Designing a helical binder against D,D-heptose 1,7-bisphosphate phosphatase

The target is D,D-heptose 1,7-bisphosphate phosphatase from Candidatus Sysuiplasma superficiale, possibly shown as a single domain. Enzymes of this name remove one phosphate from a sugar that carries two. The binder is a small helical protein of 69 residues. Every structure, contact and change in binding described here is a computed prediction; none has been measured.

Target sequence: MAGRYNRSTERSGGRRRSAGPNGRIAAFIDRDNTIIEDCPYCKSRDQVRLLKGAAAGIRKLNLNGILAIVLTNQSGIGRGYFTLEQMQEVNDEMRRQLGLEGAAIDAIYFCPHRPEDMCSCRKPATGLIETARRDFNTTDEFVIGDREEIDGEMARRASLKYGIVGSKTLLDIVDEMLVLYRKDR

Starting binder sequence: SEKLEQFIFQAQAFFKELKEFRRALRKLRDALGDSEKAVKAAAKVKGSLESVREDYRNLRKAYRDFLEQ

Co-folded model of the target and the binder:
Amino acid sequence: MAGRYNRSTERSGGRRRSAGPNGRIAAFIDRDNTIIEDCPYCKSRDQVRLLKGAAAGIRKLNLNGILAIVLTNQSGIGRGYFTLEQMQEVNDEMRRQLGLEGAAIDAIYFCPHRPEDMCSCRKPATGLIETARRDFNTTDEFVIGDREEIDGEMARRASLKYGIVGSKTLLDIVDEMLVLYRKDR
Amino acid sequence: SEKLEQFIFQAQAFFKELKEFRRALRKLRDALGDSEKAVKAAAKVKGSLESVREDYRNLRKAYRDFLEQ
């Protein structure tokens, strides 16, 4: 059962704001090798390092009223390599470092499963997107990740635009997406 | 060193996933003759192979990082 939900309750004490009839735009962003340096089975604050352009890209999403929502596969939980609490410590440190640069994540959703568990939430499956859509009542979204066969495939299954980091930073992808939205208006 | 410890950890994870893959193959073999069980077991083998591939990627990276430090 744990594998079908993977959302953060970061808004302690408050309720999630409902969007109006038109909803909101969201960026669905991978964590590992997209926001923070690749850290296989990362379980400690000391292992967290932001990638160049990650904070600037997320800050630009914030300034443009675009939700910054993390969707991450965390199979280390299902494999027993680290606990939910250890994953949360990594996420908290990522948020702390982003915050020092004026950037904020609106929510974090994760899949704790191994590939062989055949769940509906492990990317490239779209279950994390579906959960975030319900929670935020989004009406338009795009995907940013580092792996074409995972993040790109998830985006294609959901009929979403996407960008892949590598030679381009997260900021570069955000800038490209903002151009597309201006042209569509 | 931190890079050596990470390499050793990734090697251990890789061998653990190889053991799980072998177990998945045995379950597929044992499910031959029951089409519903065989389909489920084959999907498990496919998922386990993905886990082995990911851990091999991680192991190669950890080894490279260790050598280049």
């Amino acid at each position: 059962m744990a594998g079908r939900y993977n959302r953060s309750t970061e808004r302690s004490g408050g309720r999630r704001r409902s969007a109006g009839p038109n909803g909101r735009i969201a960026a669905f962003i991978d964590r590992d090798n997209t926001i923070i340096e690749d850290c296989p089975y990362c379980k400690s604050r000391d292992q967290v390092r932001l990638l160049k352009g990650a904070a600037a890209g997320i800050r630009k999403l914030n300034l443009n009223g675009i939700l910054a929502i993390v969707l991450t596969n965390q199979s280390g939980i299902g494999r027993g390599y680290f606990t939910l609490e250890q994953m949360q410590e990594v996420n908290d440190e990522m948020r702390r470092q982003l915050g020092l640069e004026g950037a904020a994540i609106d929510a974090i959703y994760f899949c704790p499963h191994r590939p062989e568990d055949m769940c509906s939430c492990r990317k490239p499956a779209t279950g994390l997107i579906e959960t975030a859509r319900r929670d935020f009542n989004t009406t338009d979204e795009f995907v940013i990740g580092d792996r074409e066969e995972i993040d790109g495939e998830m985006a294609r299954r959901a009929s979403l635009k996407y960008g892949i980091v590598g030679s381009k930073t997260l900021l570069d992808i955000v800038d490209e997406m903002l151009v597309l939205y201006r042209k569509d208006r | 060193s931190e890079k050596l410890e990470q390499f050793i950890f990734q090697a251990q994870a890789f061998f653990k996933e190889l053991k799980e893959f072998r177990r998945a193959l045995r379950k597929l073999r044992d499910a031959l003759g029951d089409s519903e069980k065989a389909v489920k077991a084959a999907a498990k083998v496919k998922g386990s192979l993905e886990s082995v591939r990911e851990d091999y990627r991680n192991l190669r990276k950890a080894y490279r990082d260790f050598l280049e430090q």

The target surface in play is mixed. Arg79, Pro115 and Glu116 lie in helices, while Asp38, Pro40, Tyr41, Tyr81, Met118, Arg122, Asp146, Arg147 and Ile150 lie in loops. It therefore offers aromatic rings, prolines and a methionine alongside charges of both signs. The binder meets it with two helices. On the first, Phe9 lies against the target's Tyr41 and Tyr81, and Glu17 forms a salt bridge with the target's Arg79. On the second, a longer row of residues runs from Lys44, beside Met118, to Lys61, beside Asp38. The starting design is the first template, and a mutant replaces it only when it is a better predicted binder.

The first mutant carries p.Ala43Arg. Ala43 is on the binder's second helix, where its small side chain only just reaches the target's Met118. The swap offers a long, positively charged side chain instead. Predicted affinity is essentially unchanged, and the template stays as it is. Arg43 does lie against Met118, but methionine has no charge to pair with arginine's, which may be why the extra contact brings no clear gain.

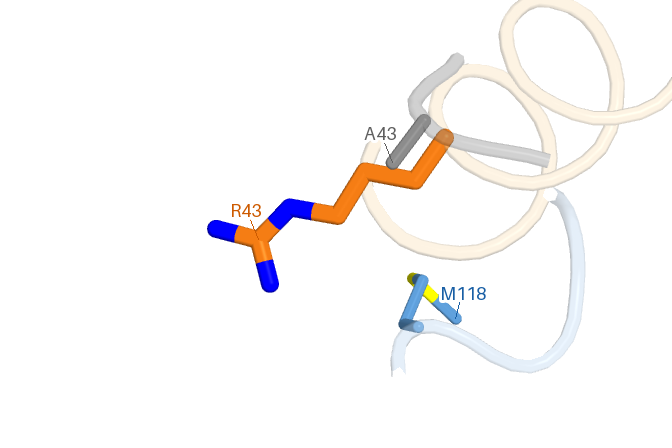
Close-up of p.Ala43Arg, with the old side chain in gray, the new one in orange and the target's Met118 in blue. Each close-up shows one of several predicted models, with close polar atoms joined by dashes; the text counts only contacts that most of the models share.

The next mutant combines two swaps on the second helix, p.Ser48Arg/p.Arg57Trp. Ser48 makes slight contact with the target's Glu116, while Arg57 sits near Arg147, a residue of the same charge. The pair gives a poorer predicted binder, and the template is kept. The model does not place this mutant reliably on the target, so there are no contacts from which to explain the result, and the two swaps cannot be told apart here.

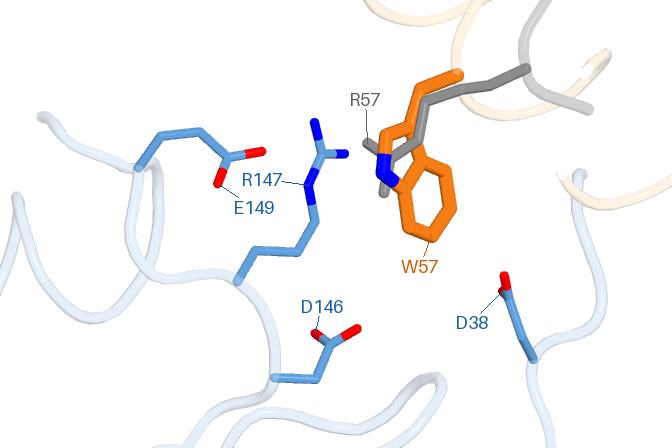
Close-up of p.Arg57Trp from the double mutant, with the target's Asp38, Asp146, Arg147 and Glu149 drawn.

p.Asp55Glu comes next. Asp55, in the middle of the second helix, hydrogen-bonds to the target's Tyr41, lies against its ring and forms a salt bridge with Arg79. The swap keeps the negative charge and lengthens the side chain by one carbon. This mutant is a far better predicted binder and becomes the template. Glu55 keeps all three kinds of contact. Nearby, the binder's Arg57 now lies against Arg147 and the side chain of Lys61 hydrogen-bonds to the backbone of Asp38, while Lys16 on the first helix lets go of Arg79 and Tyr81. The added reach probably suits this spot, though the contacts alone do not account for so large a gain.

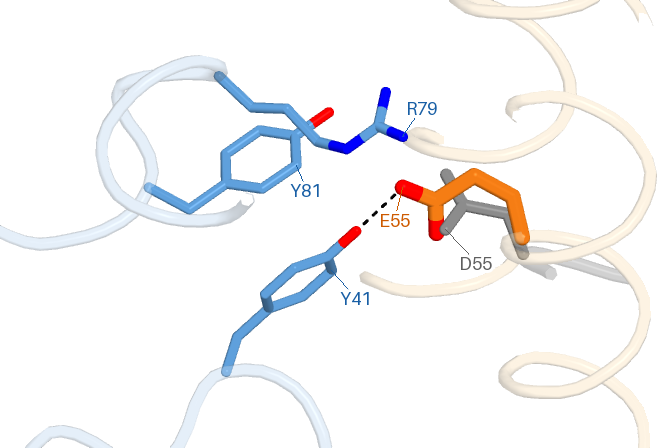
Close-up of p.Asp55Glu, with the target's Tyr41, Arg79 and Tyr81 drawn.

With Glu55 in the template, p.Glu55Trp/p.Lys61Tyr replaces two charged residues with aromatic ones. Glu55 holds Tyr41 and Arg79 as just described; Lys61, further along the same helix, hydrogen-bonds to the backbone of Asp38 and lies against Asp38 and Pro40. Predicted affinity is far lower, and the template does not change. Again the model gives no dependable placement. One plausible factor is that tryptophan cannot supply the negative charge that pairs with Arg79, but the two swaps were made together and the share of each is unknown.

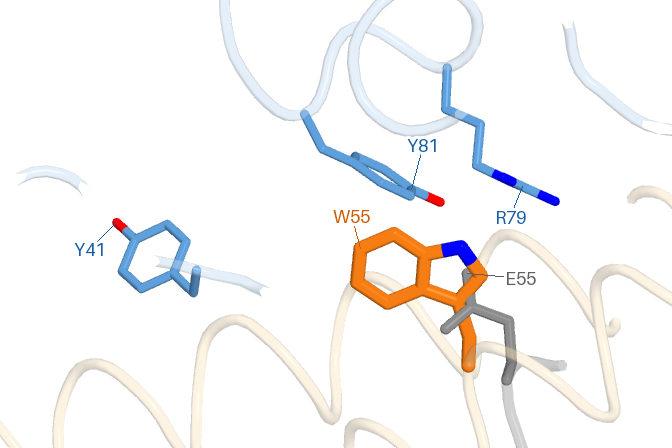
Close-up of p.Glu55Trp from the double mutant, with the target's Tyr41, Arg79 and Tyr81 drawn.

p.Lys40Tyr acts at the second helix's near end, where Lys40 has no lasting contact with the target. Tyrosine is bulkier, aromatic and uncharged. The mutant is a better predicted binder, and Tyr40 is carried forward. The new ring lies against the target's Met118, and the likely reason for the gain is that a greasy methionine is a more natural partner for an aromatic ring than for a lysine.

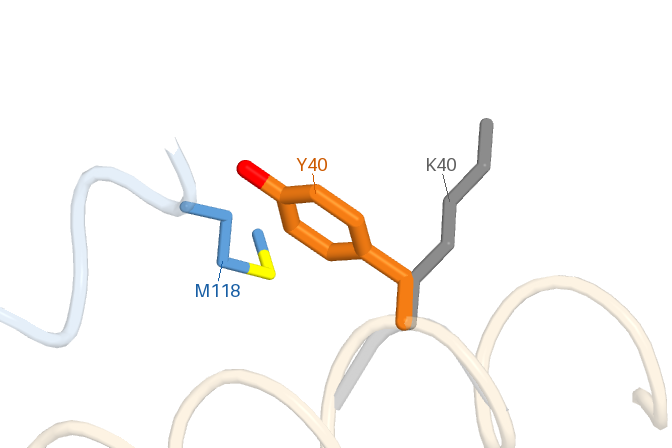
Close-up of p.Lys40Tyr, with the target's Met118 drawn.

The double mutant p.Gln10His/p.Glu50Ile touches both helices. Gln10, on the first, lies against the target's Tyr41. Glu50, on the second, lies against Pro115 and forms a salt bridge with Arg122. Predicted affinity is higher, and both swaps enter the template. His10 still rests on Tyr41 and Ile50 still rests on Pro115, but the salt bridge with Arg122 is gone. A greasy isoleucine may suit the proline well enough to make up for that loss; even so, the gain belongs to the pair, since neither swap is tested alone.

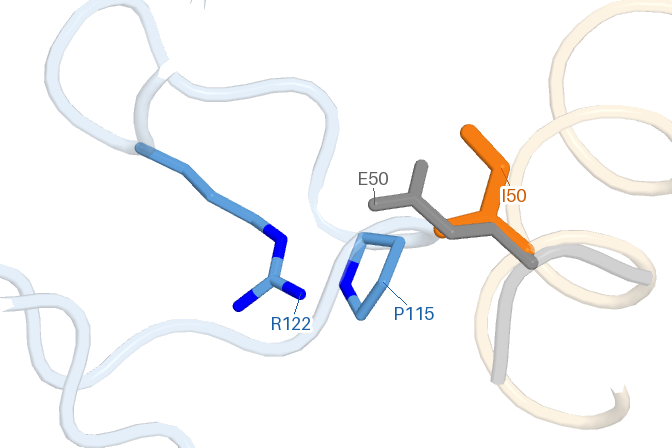
Close-up of p.Glu50Ile from the double mutant, with the target's Pro115 and Arg122 drawn.

p.Ser48Ala removes a single hydroxyl group from the second helix, at a residue that only grazes the target's Glu116. The mutant is predicted to bind about as well as the template, which stays. Ala48 grazes Glu116 in the same way, and the binder's Ser51 loses its contact with Pro115. The hydroxyl at position 48 apparently does little for binding.

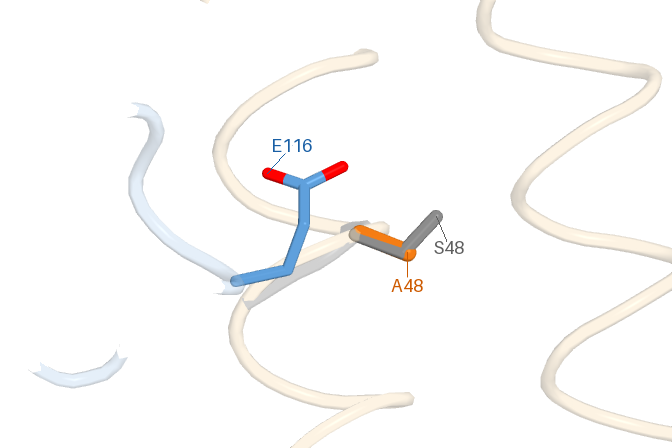
Close-up of p.Ser48Ala, with the target's Glu116 drawn.

p.Ala43Arg now returns on a template that has changed at positions 10, 40, 50 and 55. Ala43 still hardly meets Met118, which Tyr40 and Lys44 now both cover. No clear change in predicted affinity follows, and alanine is retained. Arg43 lies against Met118 as it did before, and the same inference holds: the methionine gives its charge no partner.

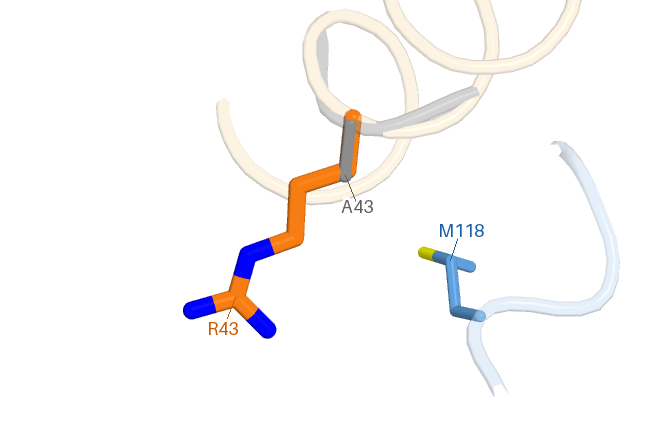
Close-up of p.Ala43Arg on the later template, with the target's Met118 drawn.

p.Phe15Ala trims a large aromatic side chain on the first helix to a methyl group. Phe15 has no lasting contact with the target. The mutant and the template are predicted to bind about equally, so phenylalanine remains. Ala15 makes no lasting contact either, which fits a position with little direct part in binding.

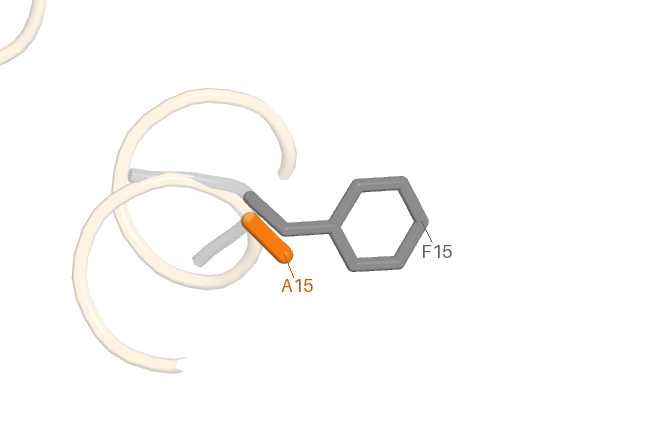
Close-up of p.Phe15Ala, where no target residue is near enough to be drawn.

In p.Lys44Arg, one positively charged side chain replaces another on the second helix. The side chain of Lys44 hydrogen-bonds to the backbone of the target's Glu116 and lies against Met118. Predicted affinity hardly moves, and lysine stays. Arg44 keeps both contacts and adds one with the side chain of Glu116, but it also comes close to Arg114, whose like charge may cancel any benefit.

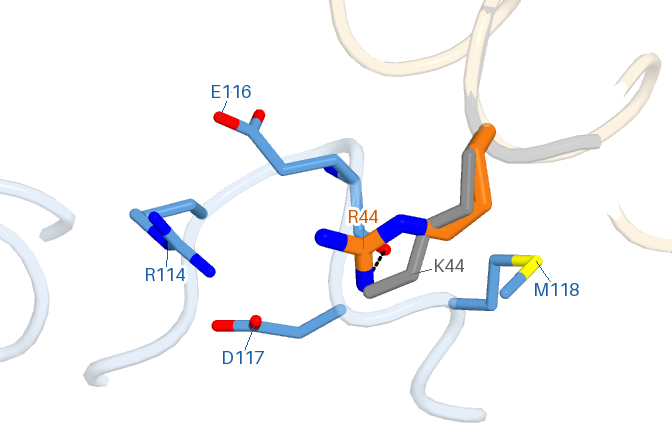
Close-up of p.Lys44Arg, with the target's Arg114, Glu116, Asp117 and Met118 drawn.

p.Tyr63Leu changes an aromatic residue to a smaller greasy one, far along the second helix. Tyr63 has no lasting contact with the target. The outcome is level with the template, which is left alone. Leu63 does not touch the target either, so a small effect is unsurprising.

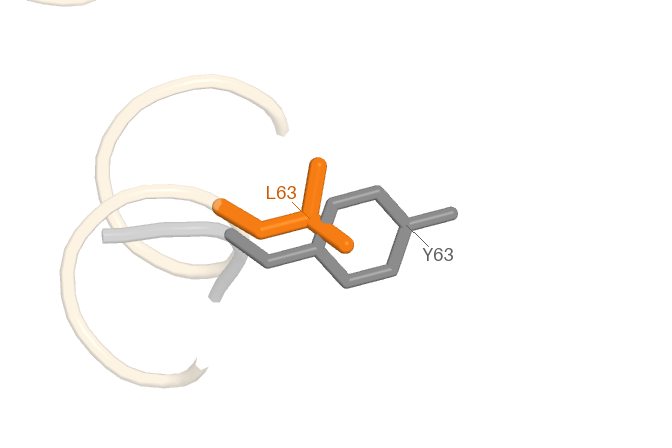
Close-up of p.Tyr63Leu, where no target residue is near enough to be drawn.

p.Asn58Asp gives a negative charge to a residue of the second helix that lies against the target's Pro40. The mutant is a poorer predicted binder, and asparagine is kept. Asp58 still touches Pro40, but elsewhere Glu55 loses its salt bridge with Arg79 and Ser51 its contact with Pro115. The new charge has no positive partner at Pro40, which may be part of the cost.

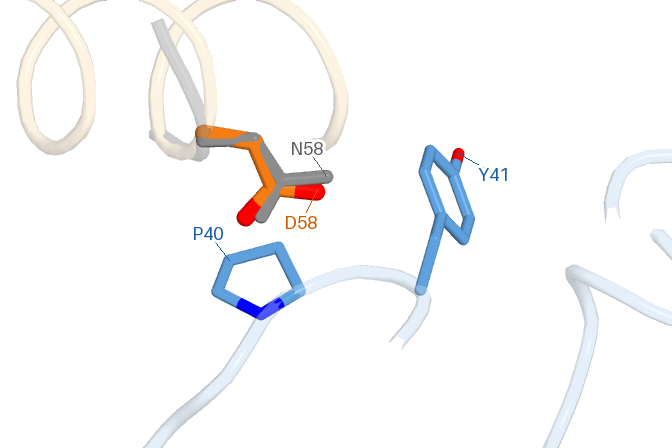
Close-up of p.Asn58Asp, with the target's Pro40 and Tyr41 drawn.

p.Phe9Val shortens the first helix's main aromatic residue, which lies against both Tyr41 and Tyr81 of the target. Predicted affinity is far lower, and phenylalanine stays. Val9 has no lasting contact with the target. Other binder residues shift in partial compensation: Ala13 meets Tyr81, Glu17 hydrogen-bonds to Tyr81, and Ala43 meets Met118. Valine is probably too small, and lacks the aromatic ring, to replace phenylalanine between two tyrosines.

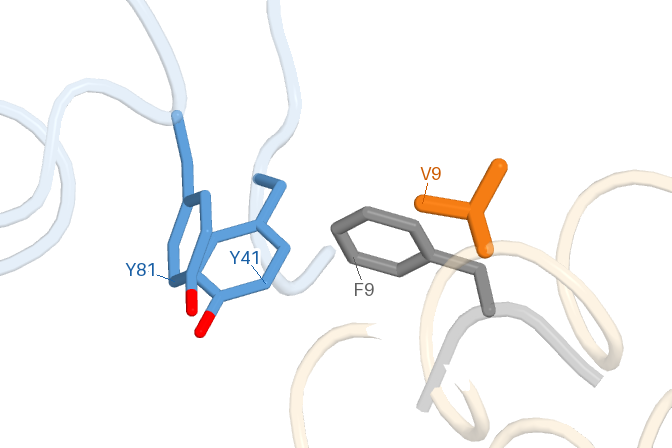
Close-up of p.Phe9Val, with the target's Tyr41 and Tyr81 drawn.

p.Arg57Lys keeps the positive charge but changes the group that carries it. In the template, Arg57 forms a salt bridge with the target's Asp146 and lies against Arg147, despite their like charges. The mutant is a poorer predicted binder, so arginine remains. Lys57 is left near Arg147 without the salt bridge or the close packing. Losing the pairing with Asp146 while the like charge stays close is a likely reason.

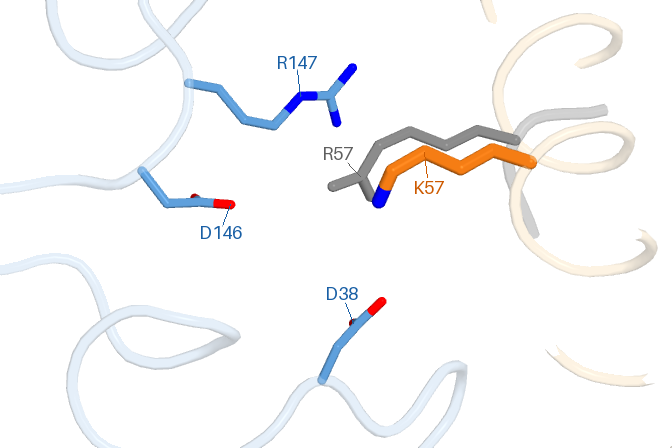
Close-up of p.Arg57Lys, with the target's Asp38, Asp146 and Arg147 drawn.

p.Ala43Leu puts a larger greasy side chain at the position beside Met118 that alanine barely fills. Predicted affinity is about the same, and alanine stays. Leu43 does lie against Met118, yet the contacts do not show why this adds nothing noticeable.

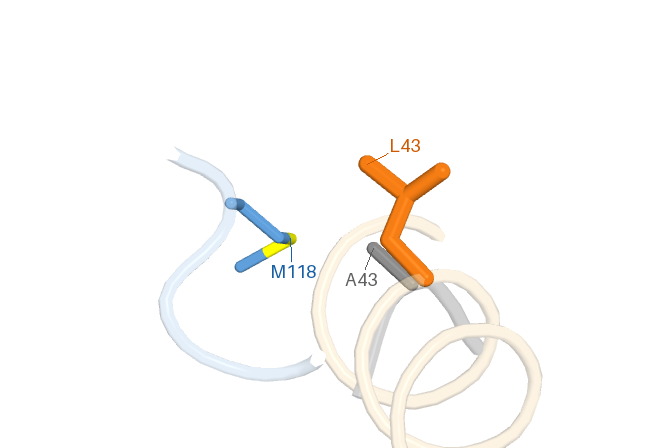
Close-up of p.Ala43Leu, with the target's Met118 drawn.

The best design is therefore the template carrying p.Gln10His, p.Lys40Tyr, p.Glu50Ile and p.Asp55Glu, a far better predicted binder than the starting design.

Final binder sequence: SEKLEQFIFHAQAFFKELKEFRRALRKLRDALGDSEKAVYAAAKVKGSLISVREEYRNLRKAYRDFLEQ

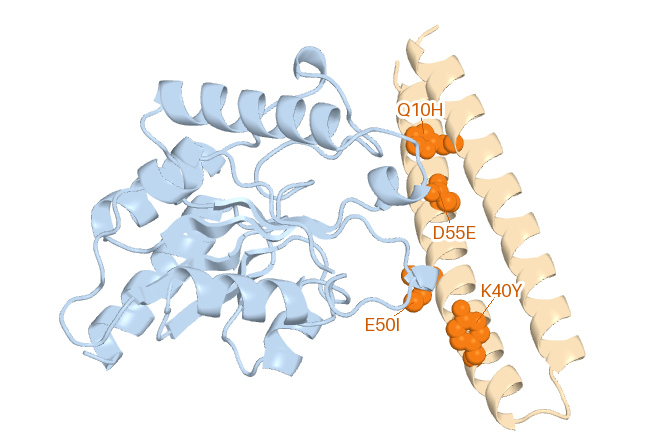
The whole final complex, with the target in pale blue, the binder in pale orange and the side chains that differ from the start as orange spheres.

Taken together, the predictions favor a binder that matches each patch of this target in kind. Against Tyr41 and Tyr81, position 9 needs a large aromatic side chain, and valine is too little. Facing Tyr41 and Arg79, position 55 favors a negative charge with glutamate's reach; aspartate makes the same kinds of contact but ranks well below it. Position 57 favors arginine, which pairs with Asp146, over lysine. Position 58 is better neutral than negative beside Pro40. At Met118, tyrosine at position 40 helps, whereas filling position 43 as well brings no clear gain, and position 44 accepts lysine or arginine. Isoleucine at position 50, against Pro115, and histidine at position 10, against Tyr41, are favored only as a pair. What to avoid is a smaller residue at position 9 or an added negative charge at position 58. Aromatic replacements at positions 55 and 61, or tryptophan at 57 with arginine at 48, also look unfavorable, though those were tried only in combination. Positions 15 and 63, away from the target, and position 48, at its edge, tolerate the changes tried and offer little to gain.